Engineer: The target is a bacterial DUF465 domain-containing protein: MATLARSCVLLIPPTAKQEDATMQSAHLTALEAKHATLDRQISVETHRPAPDQSLLSSLKKRKLQVKQEISSL

The starting antibody Fv is: VH: QVQLVQSGAEVKKPGSSVKVSCKASGYIFTDHVIHWVRQAPGQGLEWIGVINPHFGKTAYNQKFKGRATITADKSTSTAYMELSSLRSEDTAVYYCARPDDDLLEYISIMGVWGQGTLVTVSS VL: QIQLTQSPSSLSASVGDRVTITCSASSSVNYIYWYQQKPGKAPKAWIYKTSNLQSGVPSRFSGSGSGTDYTLTISSLQPEDFATYYCQQDSSDPYTFGGGTKVEIK

Computed backbone of the complex, before any changes:
């Protein structure tokens, strides 16, 4: 977000994109939490004495999907 | 098992503040966002905001920005919502809620709810 | 912000009836989420991402829709379905809820 977006909003009337960025802020917050949770779960499983490779593959795939959703915002 | 337990009912005067707590148990507190939602008597649901306890990041309904403050204390697994400059129209049951995390991507649906905290604002 | 309009606001129906509740958005949304609330209790998550039933939700419930128009359908109403149902959107901040549809058993 440009530092002038709040200060830049002074020159530009509120638009659907700024309202969408506000919605994106809540959705982004939730996606970031899920990404961090998947990171923790992968770390826990990786450090088990006998890691479940199928679970690790699934967690990594889900983490990538969350990252892709974050990028599309 | 997974629980969100909220602080007890409060009676407040206009112009004061209230701080509602939401104690999480049965899961790793930093794994899920916590939403705050209120419901005025006989009315529908109104979203106040959300916190990611891992990073402390928040997002607010613009209606409450400047009056609502959502925080989290990792050491006690407790989220808080403080509402200042109370008015009679802030009389409502206040809920904390988090996503249900069972194998599906539930980031936007609130599957686990606290029991609610009635806040009554009257002179 | 996106307004969600539920219709009807209340209805009375008999056990066994097919019930349809609508949720109309003021602008296009990606998904609608549904909650069931009984008097004196917190809402329960019921349907996520338009059409997916939460665990434990009976198969007589279904959700559908796209764009601005969404529905929750109960194929054969049961006494335990007496509740208020709320829709929710997550496509624009703030998250908003519909005004609710109260379902009463005749």

Analyst: Every structure and binding effect here is a model's prediction, with nothing measured in an assay.

Engineer: Numbering sequentially along each chain, the first variant has threonine in place of heavy Ile109, a CDR-H3 residue with no stable target contact. Is it worse at binding than the starting design?

Analyst: Yes, it is predicted to be worse. Threonine makes no lasting contact either, and heavy His54 loses its contact with target Ala36, so the effect is probably indirect.

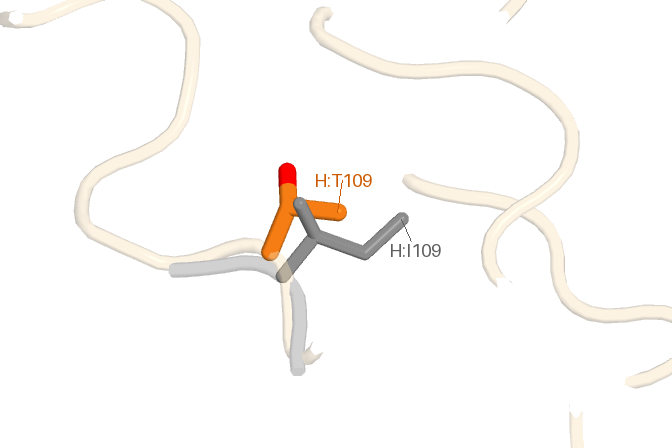
Threonine (orange) in place of heavy Ile109 (gray), with no target residue (blue in other close-ups) near enough to draw. Throughout, dashed lines are the polar contacts of just the one model drawn; the text counts only contacts that most of the models share.

Engineer: Light Asp93, in CDR-L3, rests against target Thr22 and Met23 and hydrogen-bonds to the Ala26 backbone. Is threonine tolerated in its place?

Analyst: No, predicted affinity drops sharply, and no reliable bound arrangement emerges. A neutral hydroxyl may be a poor substitute for a carboxylate in accepting that backbone hydrogen bond.

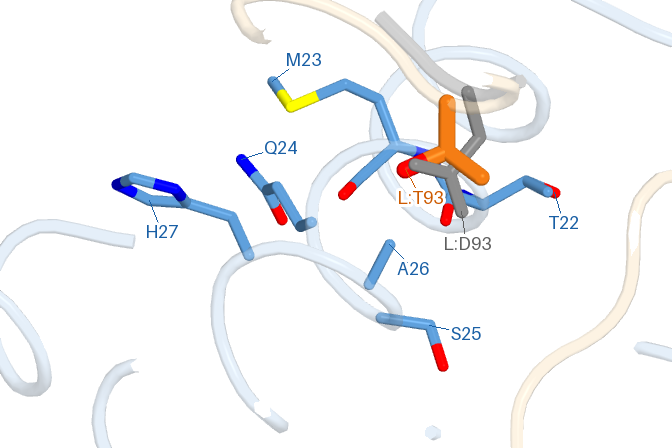
Threonine in place of light Asp93, overlaid on the earlier design's pose beside target Thr22 through His27.

Engineer: Nearby, light Tyr95 lies against target Ala26. Summarise the consequence of phenylalanine in its place.

Analyst: Greatly reduced binding in the prediction, with the pose uncertain. Only the hydroxyl is removed, which suggests that it matters, though the Ala26 contact doesn't explain why.

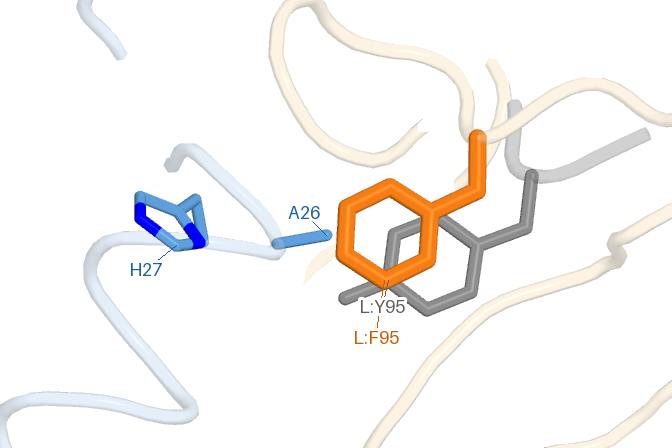
Phenylalanine in place of light Tyr95, with target Ala26 and His27.

Engineer: Heavy His54, in CDR-H2, touches target Ala36. Does tyrosine in its place gain affinity?

Analyst: No, it reduces computed affinity. Tyrosine finds no consistent contact, although heavy Asp102 gains a backbone hydrogen bond to target Arg62. The larger ring may fit less well against the helix.

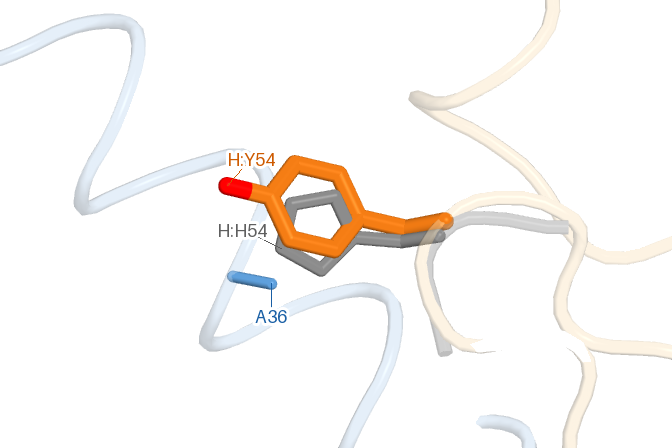
Tyrosine in place of heavy His54, with target Ala36.

Engineer: Heavy Asn52 sits against target Ala33, and heavy Ser108 grazes target His27. Before I order leucine in place of Asn52 with threonine in place of Ser108, does the pair hurt binding?

Analyst: Yes, binding is expected to suffer. Leucine contacts target Glu32 as well as Ala33, while threonine still only brushes His27. Leucine may crowd the helix, but the two effects can't be separated.

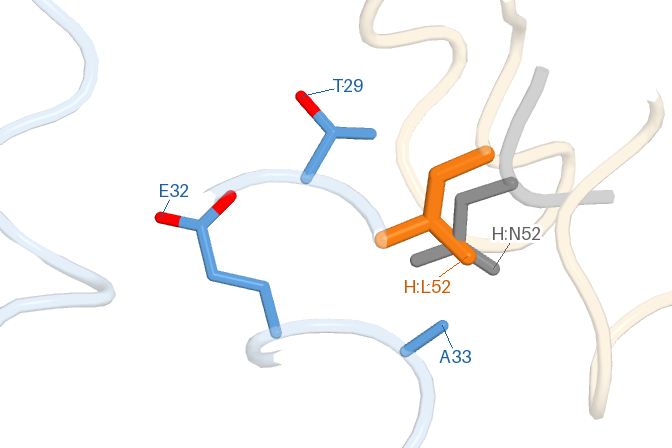
Leucine in place of heavy Asn52, with target Thr29, Glu32 and Ala33.

Engineer: With valine in place of light Asp93, the residue bonded to the target's Ala26 backbone, would the antibody lose grip?

Analyst: Yes, its modelled grip would loosen greatly, leaving no trustworthy pose. Valine's side chain cannot hydrogen-bond, which probably removes an anchor.

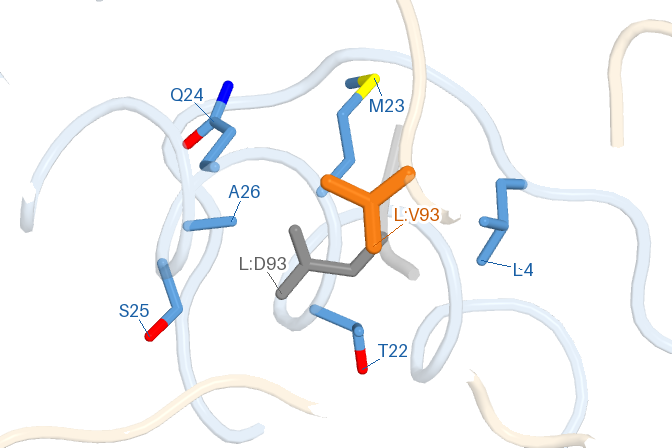
Valine in place of light Asp93, with target Leu4 and Thr22 through Ala26.

Engineer: Take arginine in place of heavy Asn52 and valine in place of light Tyr95, where the originals touch target Ala33 and Ala26 respectively. Is that worse than the best design so far?

Analyst: Yes, it is predicted to be far worse, with no dependable placement on the target. Arginine's bulk, the missing aromatic ring or both could be responsible.

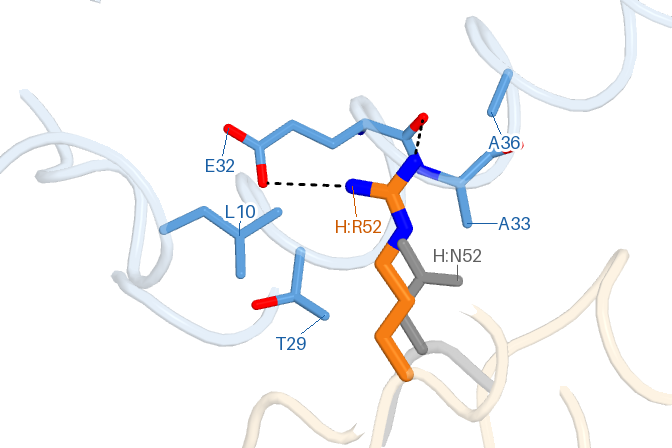
Arginine in place of heavy Asn52, with target residues including Thr29, Glu32, Ala33 and Ala36.

Engineer: Is glutamine tolerated in place of light Asp93, at its contacts with target Thr22, Met23 and Ala26?

Analyst: No, much of the predicted affinity is lost, and the pose is again unresolved. Glutamine can hydrogen-bond, so polarity alone seems insufficient without aspartate's charge or short reach.

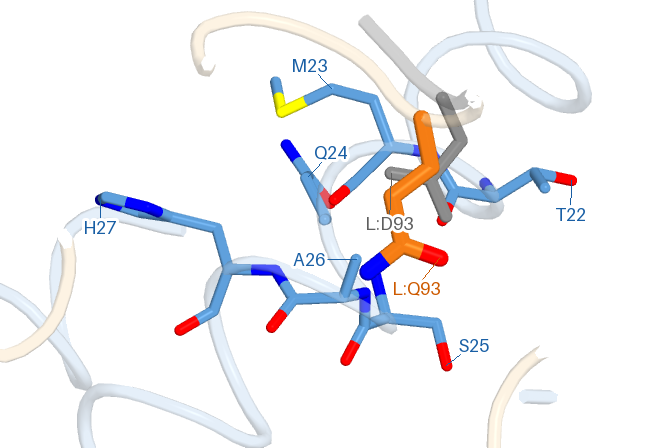
Glutamine in place of light Asp93, overlaid on the earlier design's pose beside target Thr22 through His27.

Engineer: Heavy Val50, in CDR-H2, meets target Ala26 and Thr29, while heavy Asp100, in CDR-H3, has no stable target contact. Summarise the effect of isoleucine in place of Val50 with tyrosine in place of Asp100.

Analyst: Enhanced predicted binding, so both replacements carry forward into a new best design so far. Isoleucine keeps valine's contacts and reaches target Ala30, while tyrosine makes no lasting contact. Heavy Asp102 gains a hydrogen bond to target Gln41 and a salt bridge with Arg62, and heavy Leu104 settles against target Gln65. Fuller hydrophobic packing, a shifted CDR-H3 or both could explain the gain.

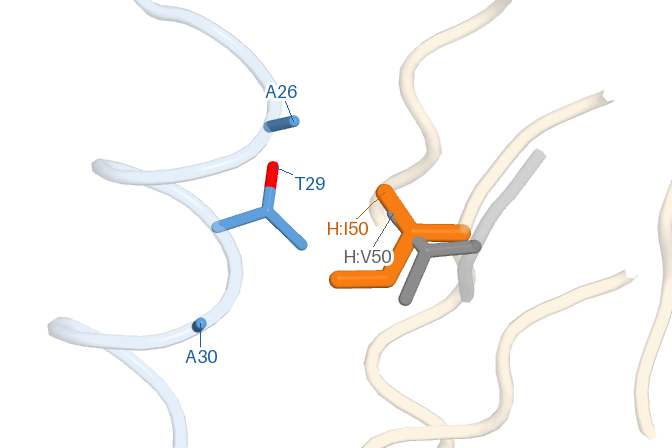
Isoleucine in place of heavy Val50, with target Ala26, Thr29 and Ala30.

Engineer: Heavy Ile50 now covers target Ala26, Thr29 and Ala30, and heavy Asn52 still meets target Ala33. Does valine in place of Ile50, with isoleucine in place of Asn52, gain affinity?

Analyst: No, computed affinity falls steeply, and no convincing pose remains. The reversion may give up useful packing while a branched residue crowds position 52, but neither is isolated here.

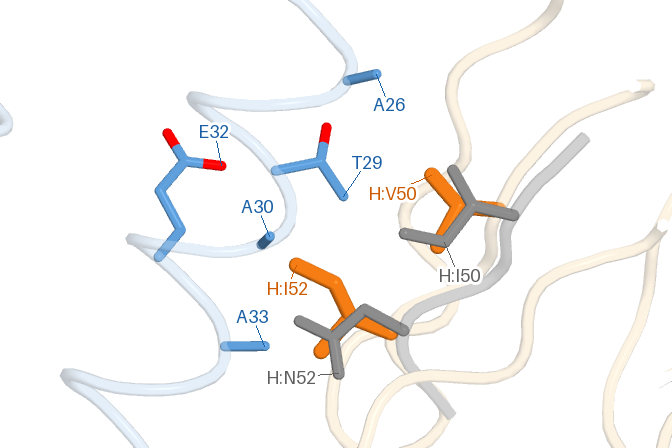
Isoleucine in place of heavy Asn52 and valine in place of heavy Ile50, with target Ala26, Thr29, Ala30, Glu32 and Ala33.

Engineer: Besides bonding to target Gln41 and Arg62, heavy Asp102 makes a backbone hydrogen bond to target Lys34. Before I order glutamate in its place, does that hurt binding?

Analyst: No, it's essentially neutral in the prediction, and aspartate stays. Glutamate trades those contacts for a backbone hydrogen bond to target Arg62, while heavy Asp101 picks up the bond to target Lys34. The loop seems able to rearrange at little cost.

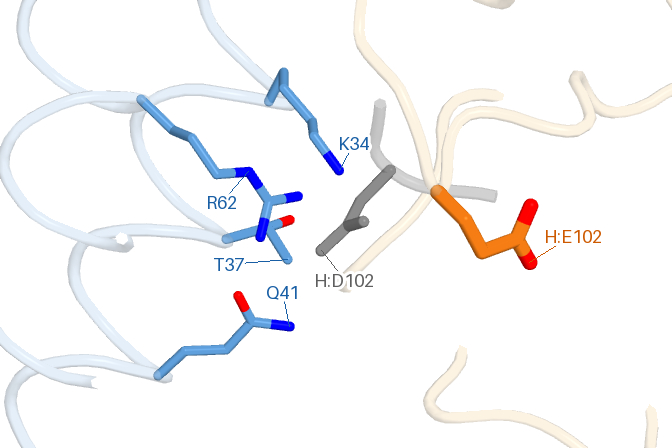
Glutamate in place of heavy Asp102, with target Lys34, Thr37, Gln41 and Arg62.

Engineer: With isoleucine in place of light Tyr95, which leans on target Ala26, would the antibody lose grip?

Analyst: Yes, its predicted grip would be far looser. Isoleucine still touches Ala26, and light Asp93 gains a hydrogen bond to target Ser25. However, heavy Lys57 stops packing against target Glu32, and heavy Asp102 loses its bonds to target Gln41 and Arg62. Tyrosine may help orient the wider interface.

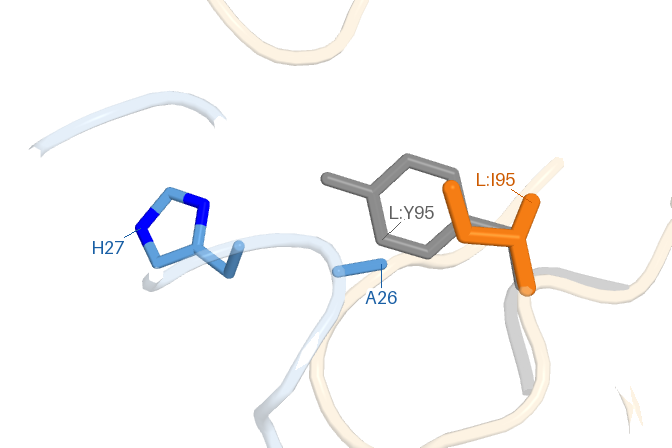
Isoleucine in place of light Tyr95, with target Ala26 and His27.

Engineer: Light Asp93 now lies along target Met23, Gln24 and Ser25, hydrogen-bonding to the Ser25 and Ala26 backbone. Is glutamate in its place worse?

Analyst: Yes, modelled binding is worse. Glutamate touches target Ala26 and bonds to the backbone of Ala26 and His27. Heavy Val33 and Ala59 gain packing against target Ala30 and Ala26 respectively, but heavy Asp102 and Ser108 lose their hydrogen bonds to target Gln41 and His27. The charge is retained, so the extra length probably shifts the fit.

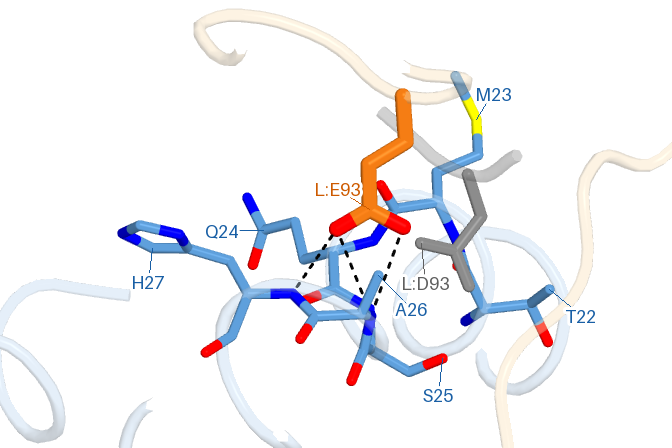
Glutamate in place of light Asp93, with target Thr22 through His27.

Engineer: Heavy Val33, in CDR-H1, only skims target Thr29, Ala30 and Ala33. Is isoleucine tolerated in its place?

Analyst: No, predicted affinity falls. Isoleucine sits more firmly against Thr29 and Ala30, but heavy Lys57 loses its packing with target Glu32, and heavy Asp102 its salt bridge with target Arg62. The added bulk may nudge the target away from other partners.

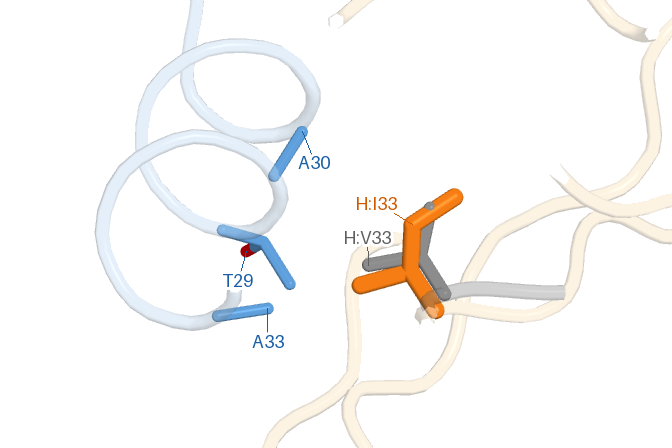
Isoleucine in place of heavy Val33, with target Thr29, Ala30 and Ala33.

Engineer: Summarise the consequence of serine in place of heavy Asn52, which rests on target Ala33.

Analyst: Enhanced binding is predicted, and serine is kept. It only grazes target Thr29 and Ala33, while heavy Phe55 gains contact with target Glu32, and light Asp93 with target Ala26. Heavy Lys57 stops packing against target Glu32, and heavy Asp102 loses its hydrogen bonds to target Lys34 and Gln41. A smaller residue plausibly lets the helix seat better.

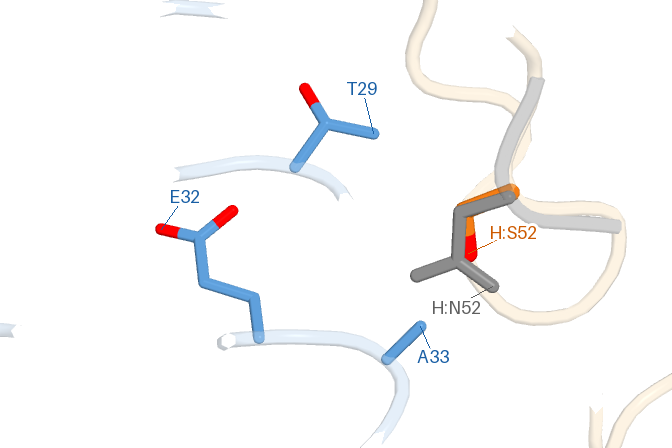
Serine in place of heavy Asn52, with target Thr29, Glu32 and Ala33.

Engineer: Which design is best overall?

Analyst: The one carrying heavy Ile50, Ser52 and Tyr100: VH: QVQLVQSGAEVKKPGSSVKVSCKASGYIFTDHVIHWVRQAPGQGLEWIGIISPHFGKTAYNQKFKGRATITADKSTSTAYMELSSLRSEDTAVYYCARPYDDLLEYISIMGVWGQGTLVTVSS VL: QIQLTQSPSSLSASVGDRVTITCSASSSVNYIYWYQQKPGKAPKAWIYKTSNLQSGVPSRFSGSGSGTDYTLTISSLQPEDFATYYCQQDSSDPYTFGGGTKVEIK

It is predicted to bind far better than the starting design, with moderate confidence in the interface.

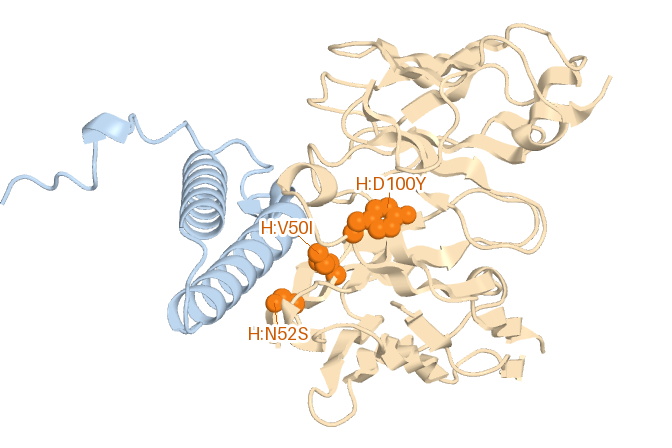
The final complex, with the target pale blue, the antibody pale orange and the side chains that differ from the start as orange spheres.

Engineer: What does this target want from a binder?

Analyst: The predictions favor a short carboxylate at light 93, bonding to the target backbone at Ser25 and Ala26, and tyrosine at light 95 against Ala26. Every replacement at either position weakens computed binding, even glutamate and phenylalanine.

Along the target's alanine-rich helix face, they favor a small serine at heavy 52, valine at heavy 33 and histidine at heavy 54. Hydrophobic isoleucine suits heavy 50, though its apparent benefit can't be separated from that of heavy Tyr100.

In the final model, heavy Asp31 and Lys57 form salt bridges with target Arg40 and Glu32, and heavy Trp47, Phe55, Leu104 and Ile107 supply packing, though no variant probes them. The predictions argue against extra bulk at heavy 33, 54 and probably 52, and against assuming that a residue without target contacts, such as heavy Ile109, is free to change.